# Redesigning a minibinder against a MIP18 family-like protein

The target was a bacterial MIP18 family-like domain-containing protein.

Target sequence: MSLPDDTAVLNALSEVIDPEMGVNIVDLGLIYGIERTERGLTVRMTMTSPACPMGAIIEEDVLAELHHLVPGAELAVELVWEPAWTPERMSDKARYILGWEGTA

Starting binder sequence: SNMEVAERLYERAKRLHERFARSGDERDYQAAKAAYLEAMAFIRKRMPALARPLMMEVFEPLREHRRQRRAHQAARR

Co-folded model of the target and the binder:
Amino acid sequence: MSLPDDTAVLNALSEVIDPEMGVNIVDLGLIYGIERTERGLTVRMTMTSPACPMGAIIEEDVLAELHHLVPGAELAVELVWEPAWTPERMSDKARYILGWEGTA
Amino acid sequence: SNMEVAERLYERAKRLHERFARSGDERDYQAAKAAYLEAMAFIRKRMPALARPLMMEVFEPLREHRRQRRAHQAARR
Repeated sequence: MSLPDDTAVLNALSEVIDPEMGVNIVDLGLIYGIERTERGLTVRMTMTSPACPMGAIIEEDVLAELHHLVPGAELAVELVWEPAWTPERMSDKARYILGWEGTA
Repeated sequence: SNMEVAERLYERAKRLHERFARSGDERDYQAAKAAYLEAMAFIRKRMPALARPLMMEVFEPLREHRRQRRAHQAARR
């Protein structure tokens, strides 16, 4: 019941980076939603491509940040592929860091 | 040159990671992470062949040391 709000969750998730892109996953636009239950949180997120070799590492880091934020809660990551990620989901900051091209 | 820039960014990220490895200080972790991100932003675009070495030599050890530091702090609580 006293689970952190979306802002607190997103702040915690900004600690997680995609090491190949060199940008945190929130600025990269990978977080699609945060679902709450009475017992915990599920983060709905995607990857920059279905073949992303860093997917398992990113999921581990997301769960680690969530466990740090809400010890004892039921925590999960749900990988989703709809809508497909595009560079348009990136924040202006991420686009600037990646050199503005906006596409991979 | 692109190689000179890449080497400078790479070496700075490595030095800051080593500082964090010695200190365990969260501020040193954040500095090392920021340096990695800056290096990767340049390298992935301009020198992509160096991206995997950078991930393996800096990111993975930085990640592992951070996990160890957090586990140690949690055990003391």

All structures and effects described here were computed rather than measured.

## 1. R44E

The binder was modified through R44E, and its predicted affinity fell sharply from that of the starting sequence, the initial reference. On binder helix 2, R44 had hydrogen-bonded to the backbone of target E20 and packed against target M21 and L98. The variant could not be placed reliably. Glutamate probably suited the site poorly, being shorter, negatively charged and unable to donate that bond.

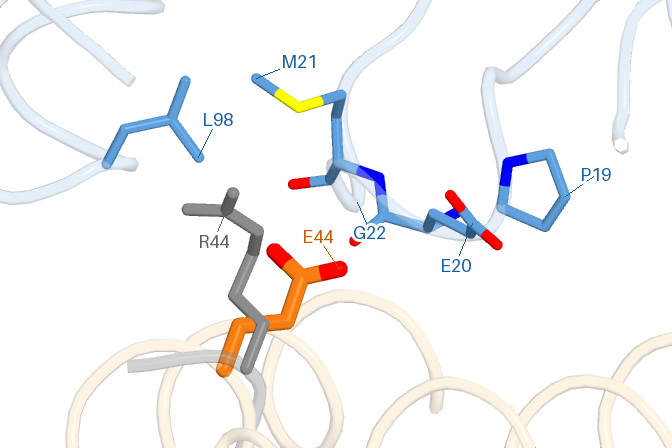
R44E overlaid on the earlier pose near target E20, M21 and L98, with the old side chain gray, the new one orange and target residues blue. In every panel, a dashed line is a polar contact in that particular model; the text counts only contacts that most of the models share.

## 2. R63G

If R63G were made, binding would be expected to suffer badly. On binder helix 3, R63 had lain against target I57 and D61 and formed salt bridges with target E60 and D61. Glycine offered neither packing nor charge and tends to loosen helices, which may explain why no dependable pose emerged.

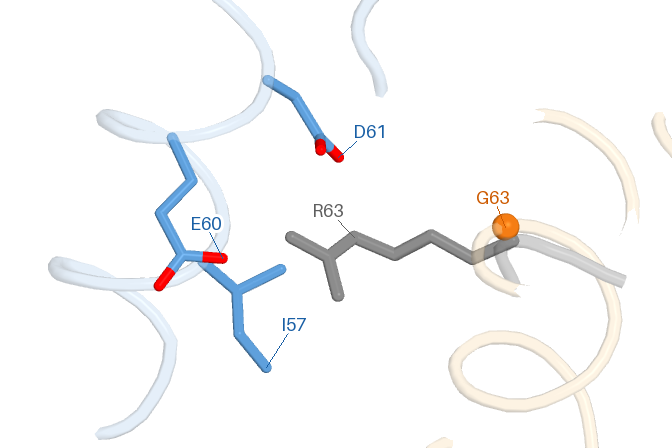
R63G overlaid on the earlier pose, beside target I57, E60 and D61.

## 3. R44M+K45Q

For the R44M+K45Q variant, predicted affinity dropped far below the reference, and its position on the target was uncertain. Methionine kept a long, greasy side chain but could not supply R44's hydrogen bond to target E20. Binder K45 had only grazed target L98 and G99. The loss of R44 was the likelier cause, although the substitutions were not separated.

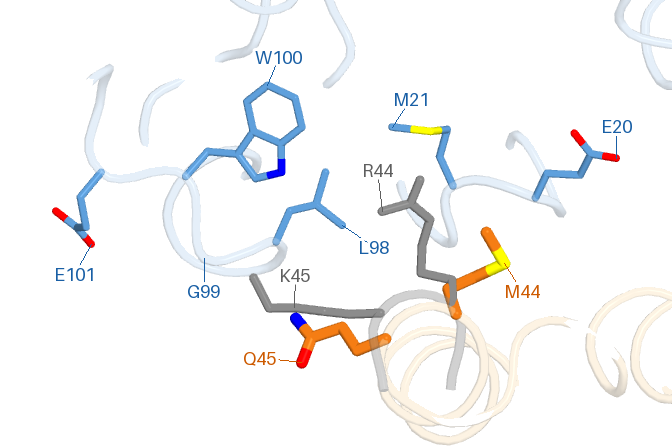
R44M+K45Q near target E20, M21, L98 and G99.

## 4. L37F

The L37F variant's affinity was estimated to be much lower than the reference's. On binder helix 2, L37 had nestled against target I17 and G22. With phenylalanine, no reliable pose was found, suggesting that a larger, rigid ring did not fit against this loop.

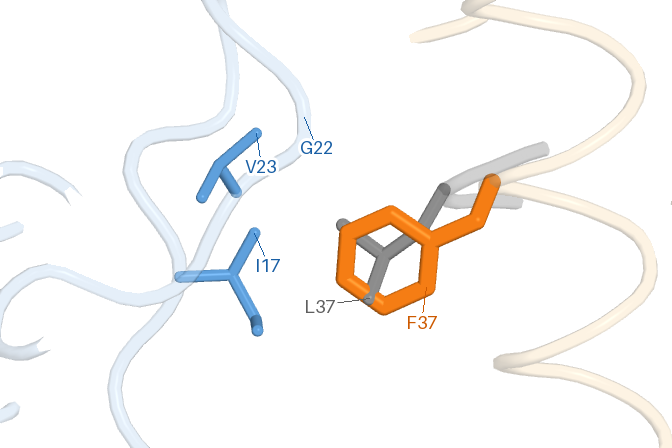
L37F beside target I17, G22 and V23.

## 5. R63L

As far as predicted binding went, R63L was detrimental. Leucine still touched target D61 but gave up both salt bridges and the contact with target I57. The binder's R67 picked up target E60 and the binder's own E60 reached I57, while binder R44 lost target M21. Neighbors apparently could not make up for the missing arginine.

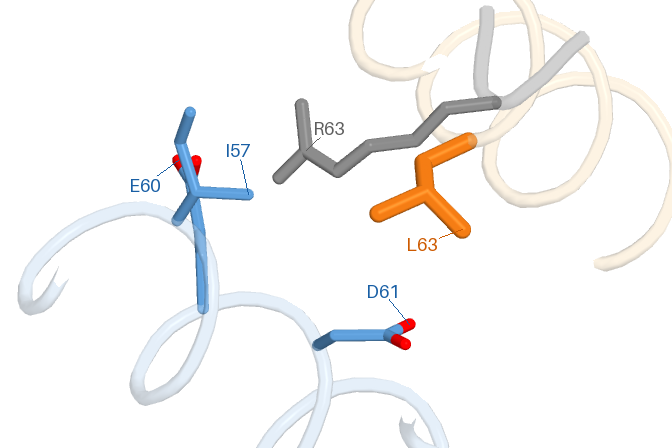
R63L with target I57, E60 and D61.

## 6. R63Y

The modelled outcome of R63Y was a less stable complex. Tyrosine preserved the packing against target I57 and D61 and hydrogen-bonded to target E60, but formed no salt bridges. Elsewhere, binder R66 gained one with target D61 and binder R70 lost one with target E65. Together with glycine and leucine, this suggested that the acidic patch favored a positive charge at position 63.

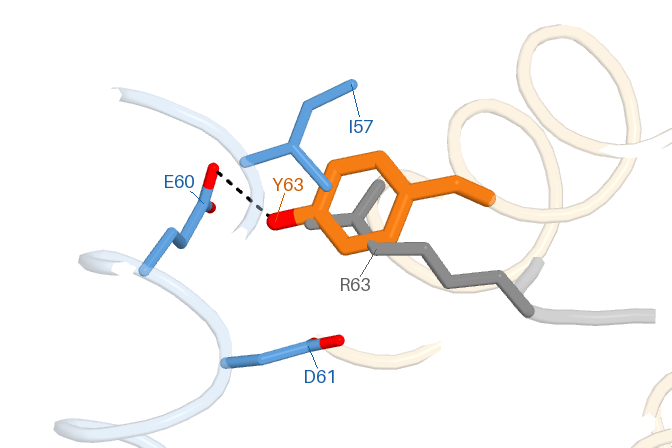
R63Y with target I57, E60 and D61.

## 7. E60D+R63L

With E60D+R63L in the binder, predicted affinity fell steeply, leaving no trustworthy pose. Binder E60 had only brushed target I57 in the reference, but had packed against it when R63L stood alone. Shortening it to aspartate, which is also a poorer helix former, may have removed that fallback.

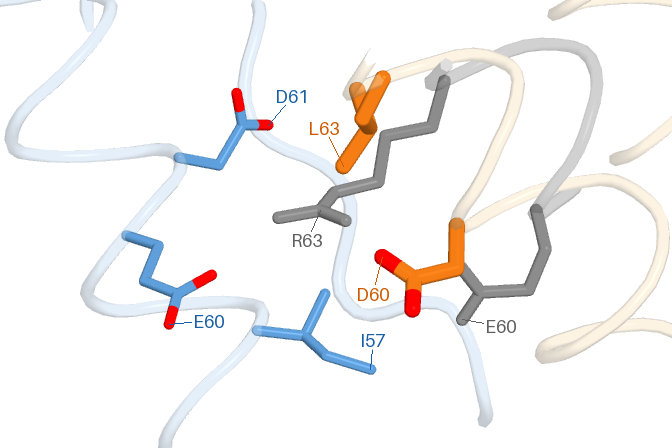
E60D+R63L near target I57, E60 and D61.

## 8. F59Y

Making F59Y would probably improve binding, according to the prediction. On binder helix 3, F59 had rested on target I17 and P19. Tyrosine kept those contacts, reached target I57 and hydrogen-bonded to target D61 and the I17 backbone. Binder Y29 also replaced Q30 as a partner of target E15, and binder R52 paired with target E20, so the gain could not be pinned on the hydroxyl's bonds. This design became the reference.

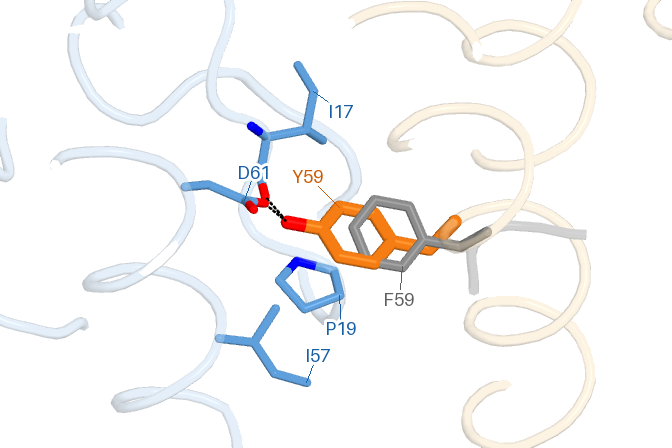
F59Y among target I17, P19, I57 and D61.

## 9. R69H

For the R69H variant, computed affinity fell relative to the new reference. R69, on binder helix 3, had formed a salt bridge with target E15, whereas the shorter, mostly neutral histidine made no lasting target contact. Binder Y29 also let go of E15, and binder E26 sat near its like charge. Arginine's reach and charge both seemed useful here.

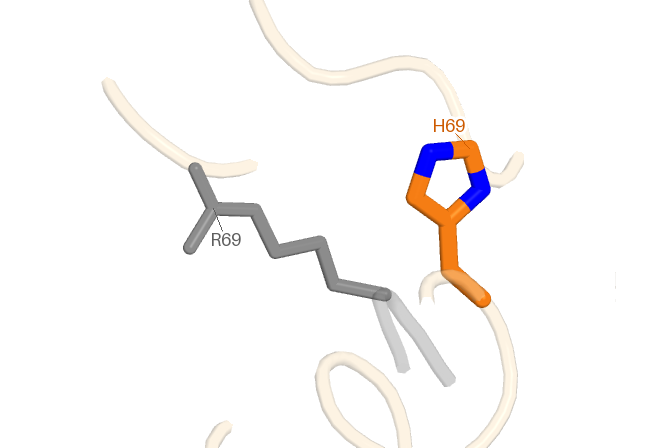
R69H with the old binder overlaid on the new pose, and no target residue close enough to be drawn.

## 10. Q30K

The affinity of Q30K was estimated to be lower than that of the reference. Q30, on binder helix 2, had no stable target contact, and lysine merely skimmed target E15. The binder shifted, gaining contacts through Y36 but losing those of Y29 with target E15 and M56 with target M54. The added charge apparently disturbed the fit without earning a salt bridge.

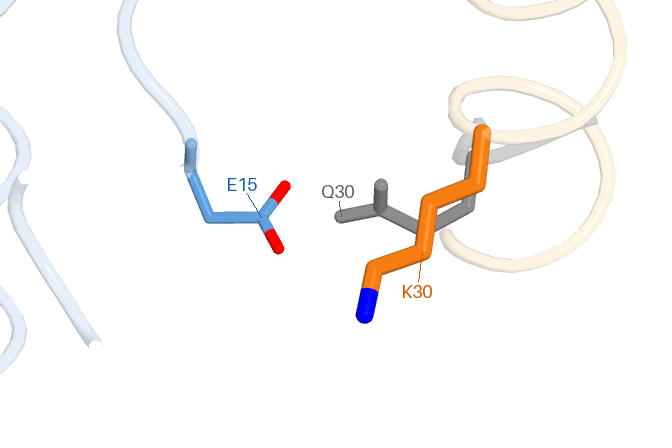
Q30K near target E15, with the old binder overlaid on the new pose.

## 11. Y59E

For predicted binding, Y59E was roughly neutral, and the reference was kept. Glutamate still packed against target P19, but lost tyrosine's hydrogen bonds and its contacts with target I17 and I57. It also placed a negative charge near target D61. The contacts did not explain this tolerance.

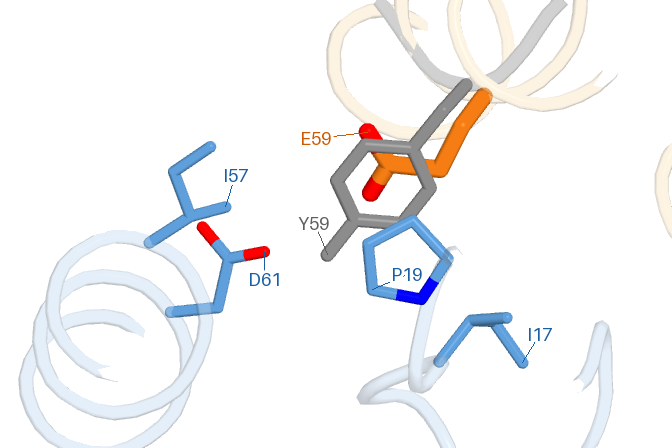
Y59E among target I17, P19, I57 and D61.

## 12. M55H+Q73N

In the prediction, M55H+Q73N strongly destabilized the complex, and the binder could not be placed with confidence. On binder helix 3, M55 had lightly touched the target loop from P19 to G22, and Q73 had hydrogen-bonded to target H68. Histidine brought a rigid, polar ring and asparagine a shorter reach, so either could have contributed.

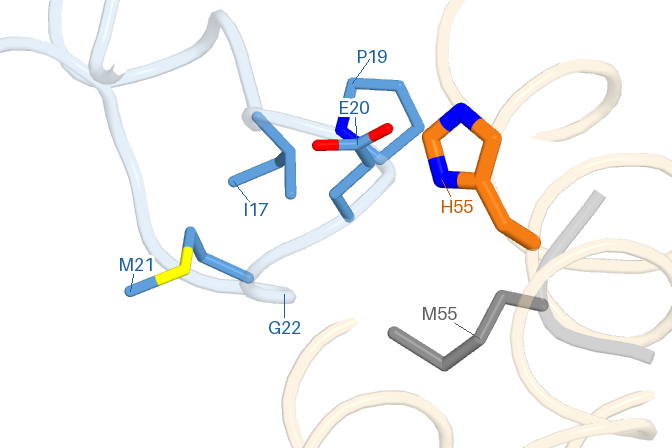
M55H overlaid on the earlier pose, near target P19, E20, M21 and G22.

## 13. R66K+H72F

The binder was altered through R66K+H72F, both on helix 3, and its predicted affinity rose. Like arginine, K66 packed against target E15, hydrogen-bonded to its backbone and formed a salt bridge with target D61. Neither histidine nor phenylalanine at binder position 72 held a target contact. The contacts thus left the gain unexplained, and neither substitution could take sole credit. Both were carried into the new reference.

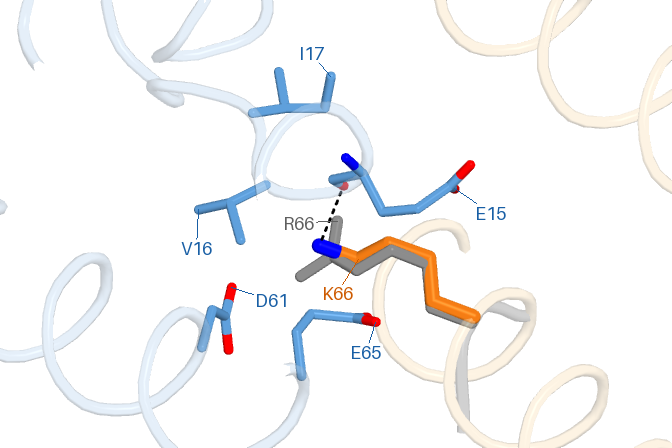
R66K with target E15, D61 and E65.

## 14. M55H

If M55H were made alone, binding would be expected to weaken greatly. Where methionine had only brushed the loop, histidine hydrogen-bonded to the backbone of target P19 and E20. Binder M40 gained target G22, but binder R44 lost target M21. A flexible, nonpolar side chain seemed to suit this spot better, despite histidine's new bonds, and M55H may have sufficed to cause the drop in design 12.

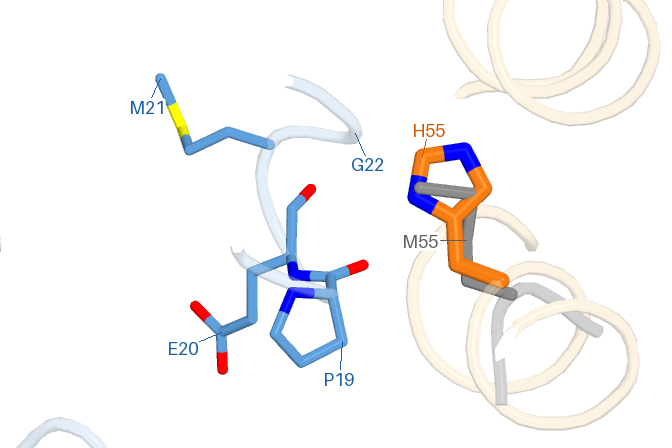
M55H beside target P19, E20, M21 and G22.

## 15. Y59F

For the Y59F variant, predicted affinity rose above the reference. Phenylalanine gave up the hydrogen bonds to target I17 and D61 but kept the packing against target I17, P19 and I57. This reversed the preference in design 8, now with K66 and F72 in the binder. The hydroxyl's value may have depended on its surroundings, though the contacts did not show why. This design became the reference.

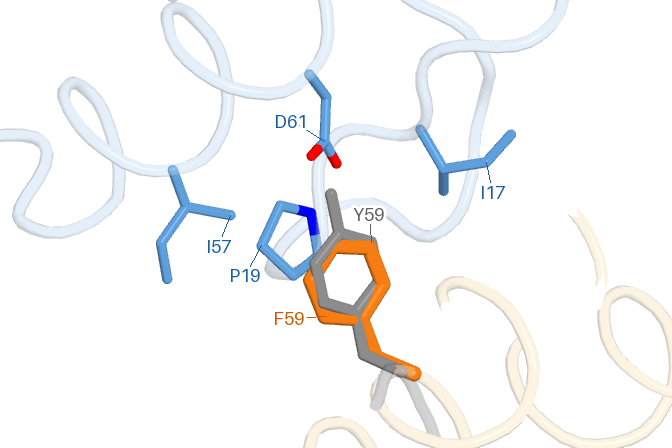
Y59F among target I17, P19, I57 and D61.

## 16. R70E

The R70E variant's affinity was estimated to fall below the reference's. On binder helix 3, R70 had formed a salt bridge with target E65 and leaned on target H68. Glutamate still touched H68 but faced E65 with a like charge, and binder R77 lost its bond to the H68 backbone. Turning attraction into repulsion was the likely cause.

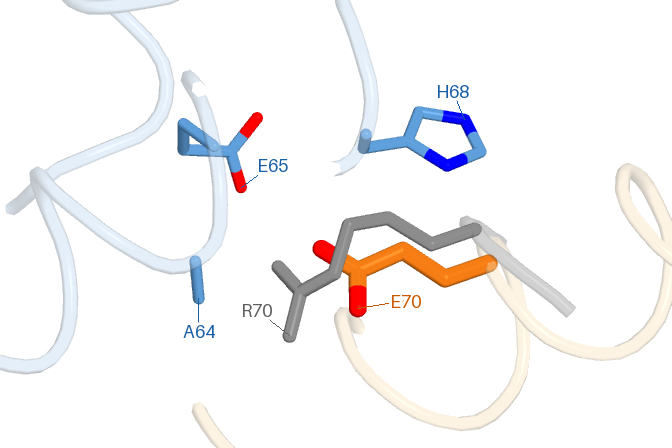
R70E near target A64, E65 and H68.

## The resulting binder

Design 15 was the best overall, with a confidently modelled interface and far better predicted binding than the start. Because position 59 had returned to phenylalanine, its only net change was R66K+H72F.

Final sequence: SNMEVAERLYERAKRLHERFARSGDERDYQAAKAAYLEAMAFIRKRMPALARPLMMEVFEPLREHKRQRRAFQAARR

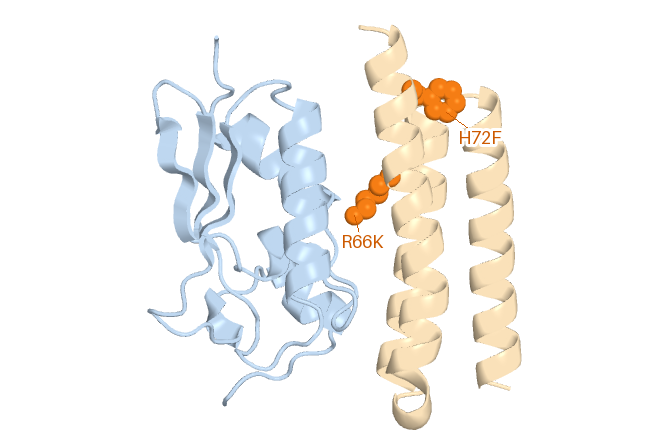
The final complex, with the target pale blue, the binder pale orange and side chains that differ from the start as orange spheres.

## What the target favored

The predictions favored long, positive binder side chains facing the target's acids: R63 at E60 and D61, K66 at D61, R69 at E15 and R70 at E65. K66 was favored only as a pair with F72. Binder K33 and Y29 also engaged target E15, and binder R52 met target E20, though these positions were never varied.

Along the target's I17 to G22 loop, the predictions favored binder leucine at 37, methionine at 55 and arginine at 44, the last lying against target M21 and L98. Binder M40 and M56 added nonpolar packing on target P19. Position 59 did best with an aromatic ring against target I17, P19 and I57, with phenylalanine preferred in the final background, although glutamate had earlier matched tyrosine.

The changes to avoid, by these predictions, were removing or reversing the positive charge at binder positions 44, 63, 69 or 70, and introducing phenylalanine at 37, histidine at 55 or lysine at 30. Extra hydrogen bonds or an extra positive charge did not by themselves ensure better predicted binding.